The binding site on the bacterial small ribosomal subunit protein uS15 poses a problem of mixed chemistry: its largely helical surface sets hydrophobic side chains among many lysines and arginines, and a nanobody must accommodate both. All structures and outcomes here are computed, and none has been measured.

Target: MVMTAAQKSQVIEEHKKHEGDTGSPEVQVALLTARIEYLTGHFKTHTKDYHSRTGLLKLVGQRRKLLNYLKKVDVQRYRDLIAKLGIRK

Starting nanobody: EVQLVESGGGLVQTGGSLRLSCTASGSISSFYAMGWYRQVPGTQYELVAGISSRGGTFYEDSVKGRFTISRDNAKNTLYLQMNSLKPEDTGMYYCAGLLRRSGRSSWGQGTQVTVSS

Backbone model:
């Protein structure tokens, strides 16, 4: 885990659809986006690339799966989420 | 924004070869990492091969020794050379790139690879 419990809680609070929501597509995509941004920003000249690259590419794939699912079931929630997170359509 | 367009998919017999191309509308050196993913119908995306901006590569175990990822910065193109193809390699192949500073990714529309027995 590269995120603290406080960081996770903030992401959950900002994206939950209802009280207690920790698993909706919005929350999961937001957590993945935060992880990707953290790892991309944390990656500096001191970090060896091979394992970090694998992890980032796998996270990108997981996020795409969830985004495609959300787009299929509710295009407006999908559009709202990508706008909120700054993800390219 | 950089757009990605895949090409080179098709129908090929077992043991055959294909080379997939992924051409970018801008510089591929702007990507922190690029990769090829495949999706077999009814399954999840699987990262098949990846390449970093520093040239390091990754291959899924099932394709090691058969597939080679490469890039040509002058042509802004990412390649996947696929040799010794098997029916289980059948799927839609996607090119994707991860931008360095934003966590944003660019994805192509996919190219179909079908390997017949």
């Amino acid at each position: 885990m590269v995120m603290t419990a406080a960081q996770k809680s903030q992401v959950i609070e900002e994206h939950k659809k209802h009280e207690g929501d920790t698993g909706s597509p919005e929350v999961q995509v937001a957590l993945l986006t935060a992880r990707i941004e953290y790892l991309t920003g944390h990656f500096k000249t001191h970090t060896k690339d091979y394992h970090s690259r694998t992890g980032l590419l796998k996270l990108v794939g997981q996020r795409r799966k969830l985004l495609n699912y959300l787009k299929k079931v509710d295009v407006q929630r999908y559009r709202d989420l990508i706008a909120k997170l700054g993800i390219r359509k | 924004e950089v757009q990605l367009v895949e090409s080179g998919g098709g129908l090929v017999q077992t043991g055959g070869s294909l080379r997939l191309s992924c051409t970018a509308s801008g510089s591929i050196s702007s990507f922190y990492a690029m990769g090829w993913y495949r999706q077999v119908p009814g399954t999840q995306y699987e990262l098949v091969a990846g390449i970093s901006s520093r040239g390091g590569t990754f291959y899924e175990d099932s394709v090691k020794g058969r597939f080679t990822i490469s890039r040509d910065n002058a042509k802004n193109t990412l390649y996947l050379q696929m040799n010794s193809l098997k029916p289980e390699d059948t799927g839609m192949y996607y090119c994707a790139g991860l931008l360095r500073r934003s966590g944003r990714s660019s994805w192509g529309q996919g190219t179909q690879v079908t390997v017949s027995s």

Numbering is sequential along each chain, not an antibody scheme. Residues belong to the nanobody unless marked as the target's. Each step modifies the template, the best design so far.

## Step 1

Problem. T57 in CDR2 grazes target Y50, and R104 in CDR3 brushes target R63 and G86 to R88. What does T57→I/R104→Q do?

Solution. The variant is predicted to bind better and becomes the template. I57 makes no lasting contact, while Q104 hydrogen-bonds to the target G86 backbone. Removing a positive charge near two arginines may help, though neither substitution is isolated.

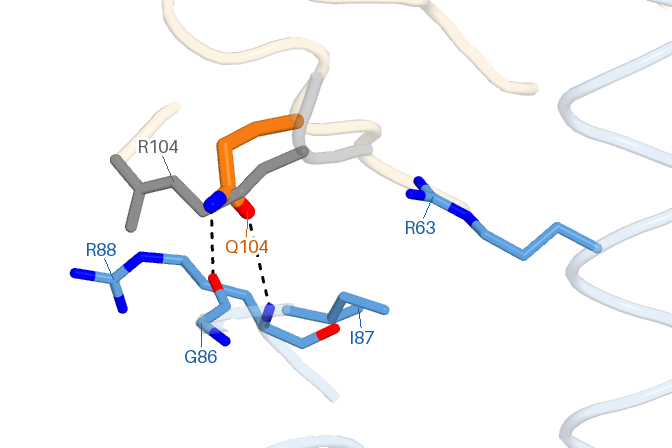
R104→Q near target R63, G86 and R88, with the old side chain gray, the new one orange and target residues blue. Here and below, any dashes link polar atoms that lie close in one sampled model; some don't hold up in repeat predictions, and the text doesn't count them.

## Step 2

Problem. Y32 in CDR1 rests against target T40 and R53. How does Y32→N fare?

Solution. It is predicted to be tolerated, and the template stays. N32 hydrogen-bonds to target R53 while S53 stops doing so, apparently an even trade.

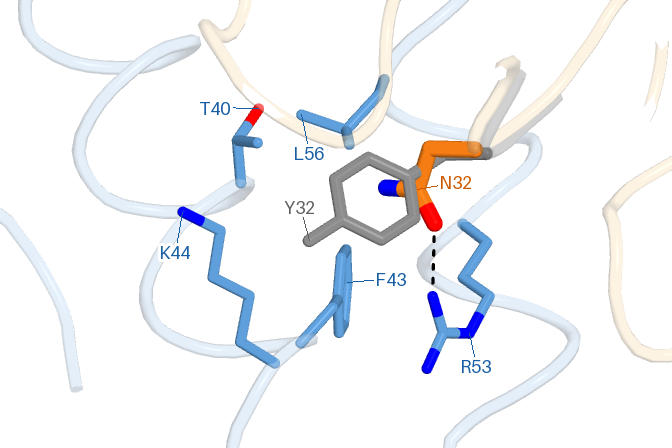
Y32→N near target T40, F43 and R53.

## Step 3

Problem. A33 in CDR1 touches target L57, and S53 in CDR2 hydrogen-bonds to target R53. What follows from A33→Y/S53→E?

Solution. The pair is predicted to bind worse and is dropped. No reliable complex emerges, so contacts cannot explain the loss.

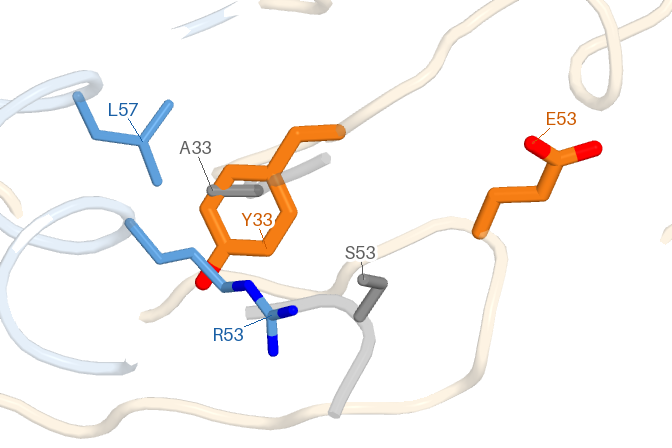
A33→Y/S53→E near target R53 and L57.

## Step 4

Problem. Y32 touches target T40 and R53. In CDR2, R54 contacts target Y50 and T47, hydrogen-bonding to the latter's backbone, and F58 meets target T54 and K58. S102 in CDR3 grazes target E37. What about Y32→F/R54→Y/F58→W/S102→T?

Solution. Predicted binding is about the same, so the template stands. F32 reaches target F43 and L56, Y54 adds target R53, W58 keeps the same partners and T102 has none. Hydrogen bonds lost at 53, 54 and 103 may offset the packing.

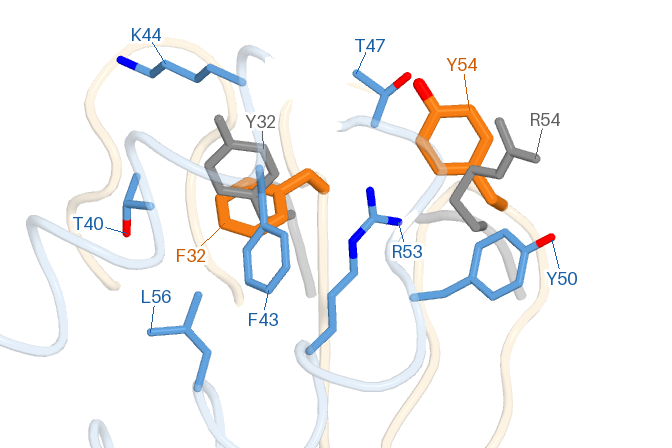
Y32→F/R54→Y near target F43, T47, Y50 and L56.

## Step 5

Problem. R54 contacts target T47 and Y50, and S105 in CDR3 skims target V60 and R63. How does R54→L/S105→V compare?

Solution. It is predicted to be tolerated, without replacing the template. L54 lies against target Y50 and R53, and V105 against target V60. Hydrogen bonds at 54 and 103 and some framework packing disappear, perhaps cancelling any gain.

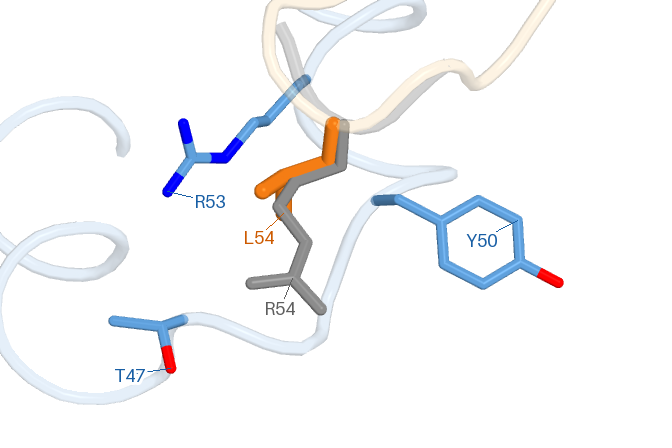
R54→L near target T47, Y50 and R53.

## Step 6

Problem. F58 touches target T54 and K58, and the backbone of G103 in CDR3 hydrogen-bonds to target R63. What does F58→D/G103→N do?

Solution. The pair is predicted to be advantageous and is kept. N103 retains the backbone bond and adds a hydrogen bond to target E37, while L98 gains target I36. D58 touches only target T54, so the new amide is a plausible contributor.

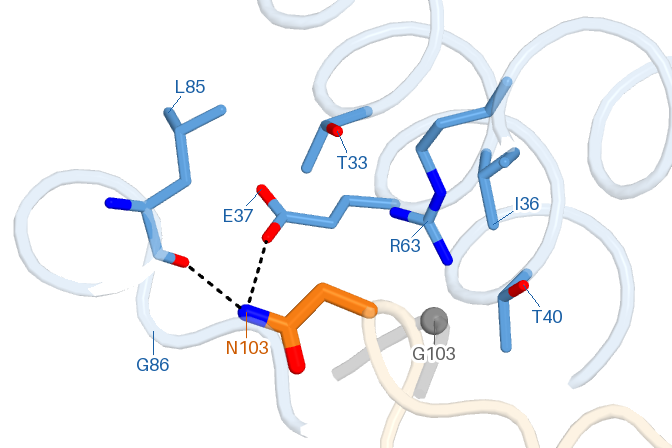
G103→N near target E37, T40 and R63.

## Step 7

Problem. S52 in CDR2 lies against target R53, and D58 against target T54. What results from S52→D/D58→F?

Solution. The prediction hardly moves, and the template stays. D52 touches target R53 without a salt bridge, and F58 regains target K58. Apparently, neighbouring opposite charges do not guarantee a gain.

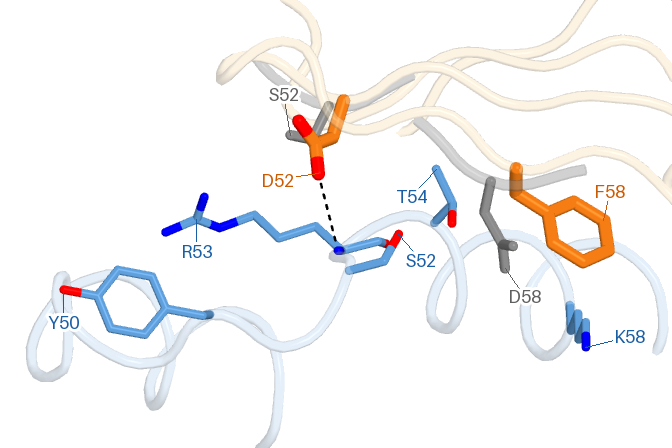
S52→D/D58→F near target R53, T54 and K58.

## Step 8

Problem. G50 in CDR2 grazes target T54 and L57, and S52 touches target R53. How does G50→E/S52→P fare?

Solution. It is predicted to bind far worse and is discarded. The modelled complex is unreliable. Glutamate may bury a charge in tight space, or proline may distort the loop.

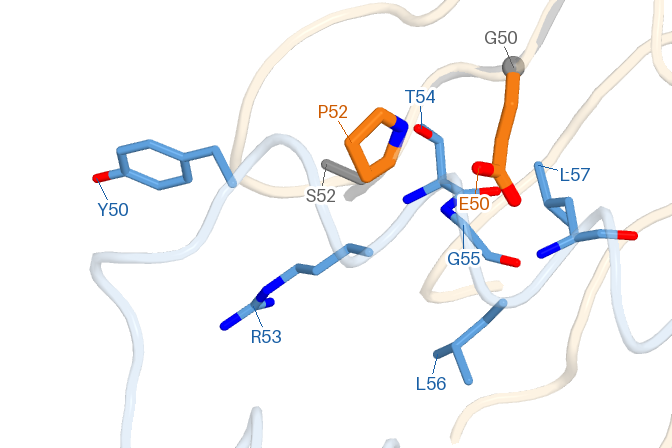
G50→E/S52→P, laid onto the template's pose, near target R53, T54 and L57.

## Step 9

Problem. A33 touches only target L57. What does A33→L do?

Solution. This single substitution is predicted to be advantageous and joins the template. L33 reaches target F43, R53, L56 and L57, probably filling hydrophobic space that alanine leaves empty. Target R53 exchanges its contacts with S52 and R54 for a salt bridge to D58, and the R100 backbone hydrogen-bonds to target K44.

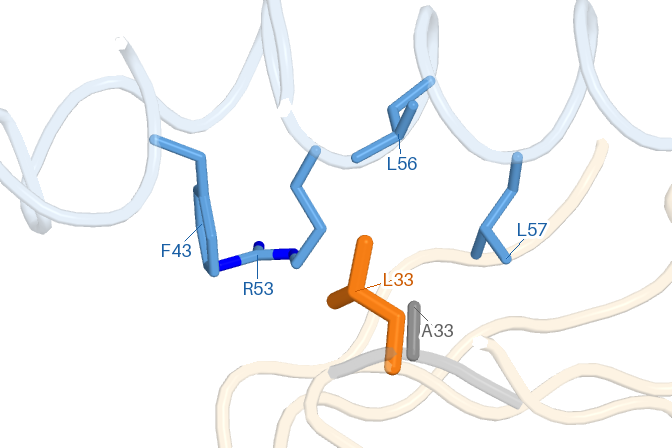
A33→L near target F43, R53, L56 and L57.

## Step 10

Problem. G50 brushes target L57, and Q104 rests on target R88. What follows from G50→F/Q104→L?

Solution. The variant is predicted to bind worse and is set aside. F50 contacts target R53, T54 and L57, and L104 meets target I87, but D58 loses its salt bridge. The ring may crowd that pairing, and leucine lacks glutamine's hydrogen-bonding amide.

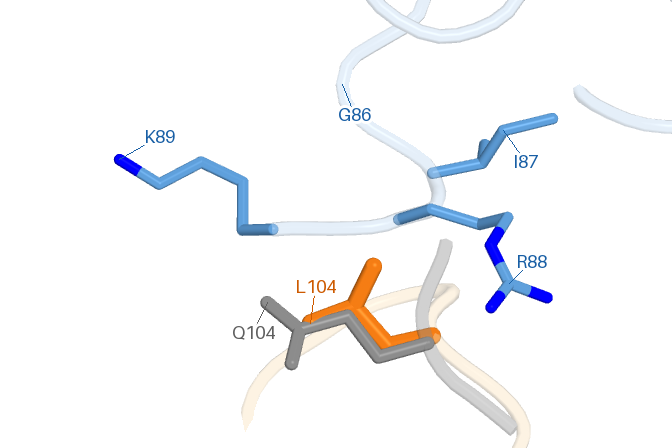
Q104→L near target G86, I87 and R88.

## Step 11

Problem. S52 grazes target F43 and R53, and G56 in CDR2 grazes target R53. D58 salt-bridges to that arginine and hydrogen-bonds to target T54. S105 skims target V60, R63 and R88. What about S52→D/G56→S/D58→F/S105→I?

Solution. The set is predicted to bind better and is adopted. D52 takes over the salt bridge, F58 leans on target R53, S56 meets target Y50 and I105 covers target V60, although S102 loses contacts. Since S52→D/D58→F is neutral in step 7, the gain presumably depends on L33, S56 or I105.

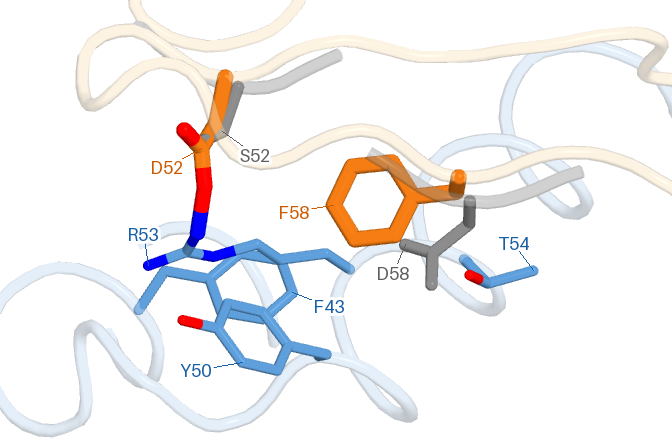
S52→D/D58→F near target F43, Y50, R53 and T54.

## Step 12

Problem. D52 salt-bridges to target R53, and Q104 hydrogen-bonds to the backbone of target G86 and R88. How does D52→T/Q104→R compare?

Solution. It is predicted to be damaging, so the template holds. T52 touches target R53 without pairing charges, while R104 loses the hydrogen bonds and brings positive charge beside target R88. Either could account for the loss.

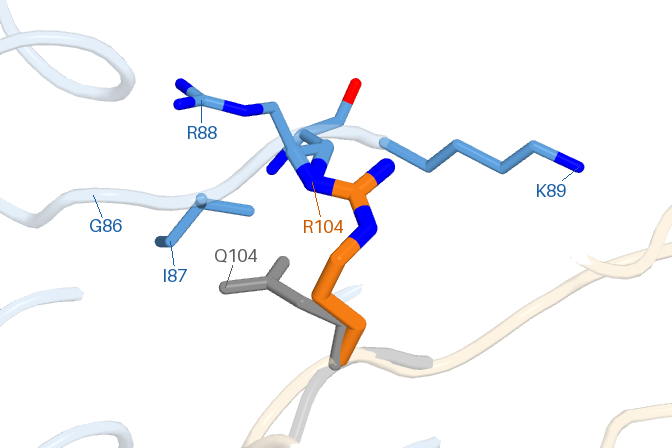
Q104→R near target G86, I87 and R88.

## Step 13

Problem. D52 pairs with target R53, while R54 sits near the like-charged target K48. What does D52→E/R54→E do?

Solution. Binding is predicted to be worse, and the template stays. E52 keeps the salt bridge and E54 makes no lasting contact. The contacts offer no clear explanation.

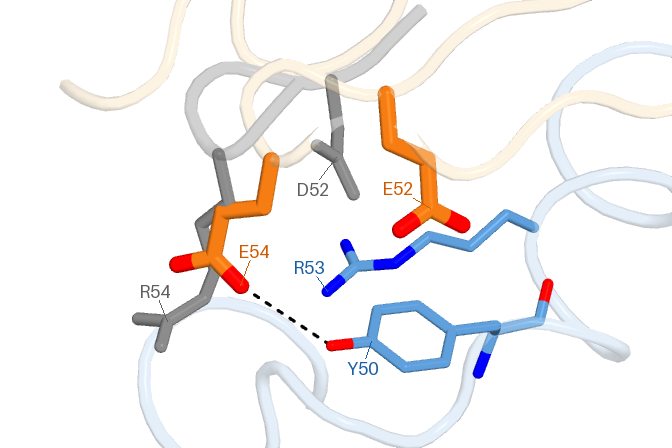
D52→E/R54→E near target Y50 and R53.

## Step 14

Problem. Y32 hydrogen-bonds to target T40 and touches target F43. L33 meets target L56 and L57, D52 pairs with target R53, and I105 covers target V60. What results from Y32→W/L33→R/D52→Y/I105→Y?

Solution. The variant is predicted to bind far worse and is dropped. No dependable pose is found. Arginine among leucines, loss of the acid and crowding by larger rings are all possible causes.

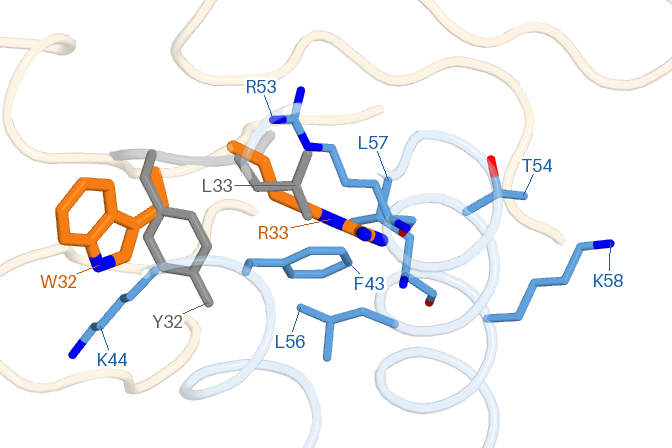
Y32→W/L33→R, laid onto the template's pose, near target F43, L56 and L57.

## Step 15

Problem. Y32 contacts target T40 and F43, and I105 touches target V60. How does Y32→L/I105→V fare?

Solution. The pair is predicted to be advantageous and becomes the template. L32 meets target F43 and K44, and V105 keeps target V60. L33 gains target F43, L98 target T40 and Q104 target I87, suggesting that smaller side chains let the loops settle closer.

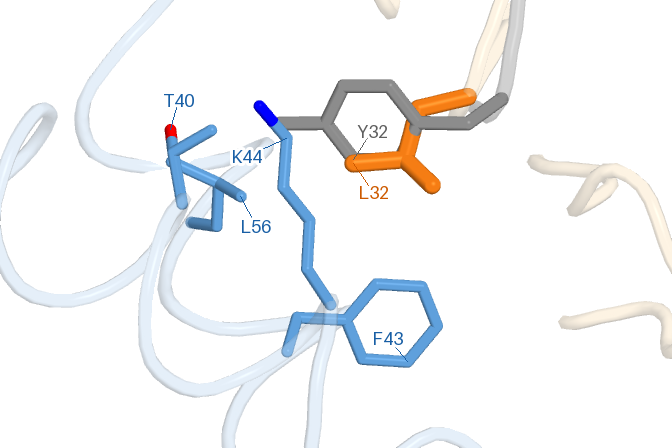
Y32→L near target T40, F43 and K44.

## Step 16

Problem. L98 in CDR3 lies against target T40 and L56. What does L98→F do?

Solution. It is predicted to be damaging and is not kept. F98 adds target I36, but N103 loses target T40 and E1 loses packing against target R88. The ring may push its neighbours out of place.

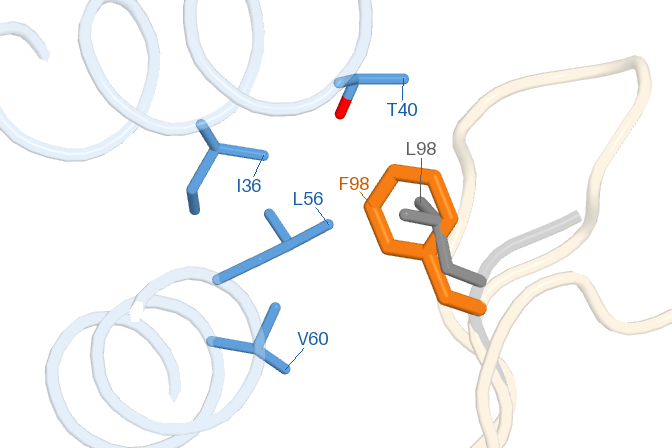
L98→F near target I36, T40 and L56.

## What the target wants

The best design comes from step 15 and is predicted to bind far better than the start, with a confidently modelled interface. It carries Y32→L/A33→L/S52→D/G56→S/T57→I/G103→N/R104→Q/S105→V.

Final nanobody: EVQLVESGGGLVQTGGSLRLSCTASGSISSFLLMGWYRQVPGTQYELVAGIDSRGSIFYEDSVKGRFTISRDNAKNTLYLQMNSLKPEDTGMYYCAGLLRRSNQVSWGQGTQVTVSS

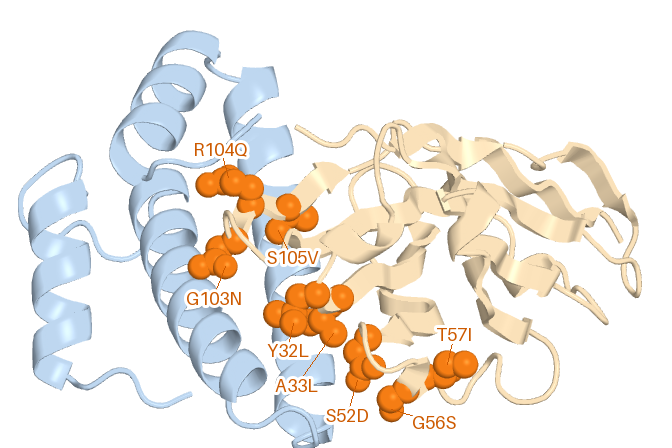
The final complex, with the target pale blue, the nanobody pale orange and side chains that differ from the start as orange spheres.

The predictions favor medium-sized aliphatic side chains over target F43, L56, L57 and V60: leucine at 32, 33 and 98, and valine at 105. L33 has the clearest support, being the only gain from a lone substitution. Framework residues Y37, Y45, L47 and W107, never varied, cover the target helix from L57 to N68, and E1 pairs with target R88.

Around this core, the predictions favor an aspartate placed to pair with target R53, finally at 52 with S56 hydrogen-bonding alongside. They also favor neutral amides at 103, near target T40 and K44, and at 104, facing the backbone of target G86 and R88.

They disfavor phenylalanine at 98. More tentatively, since these come with other substitutions, they argue against enlarging G50, tyrosine or arginine at 33, replacing D52, and positive charge at 104.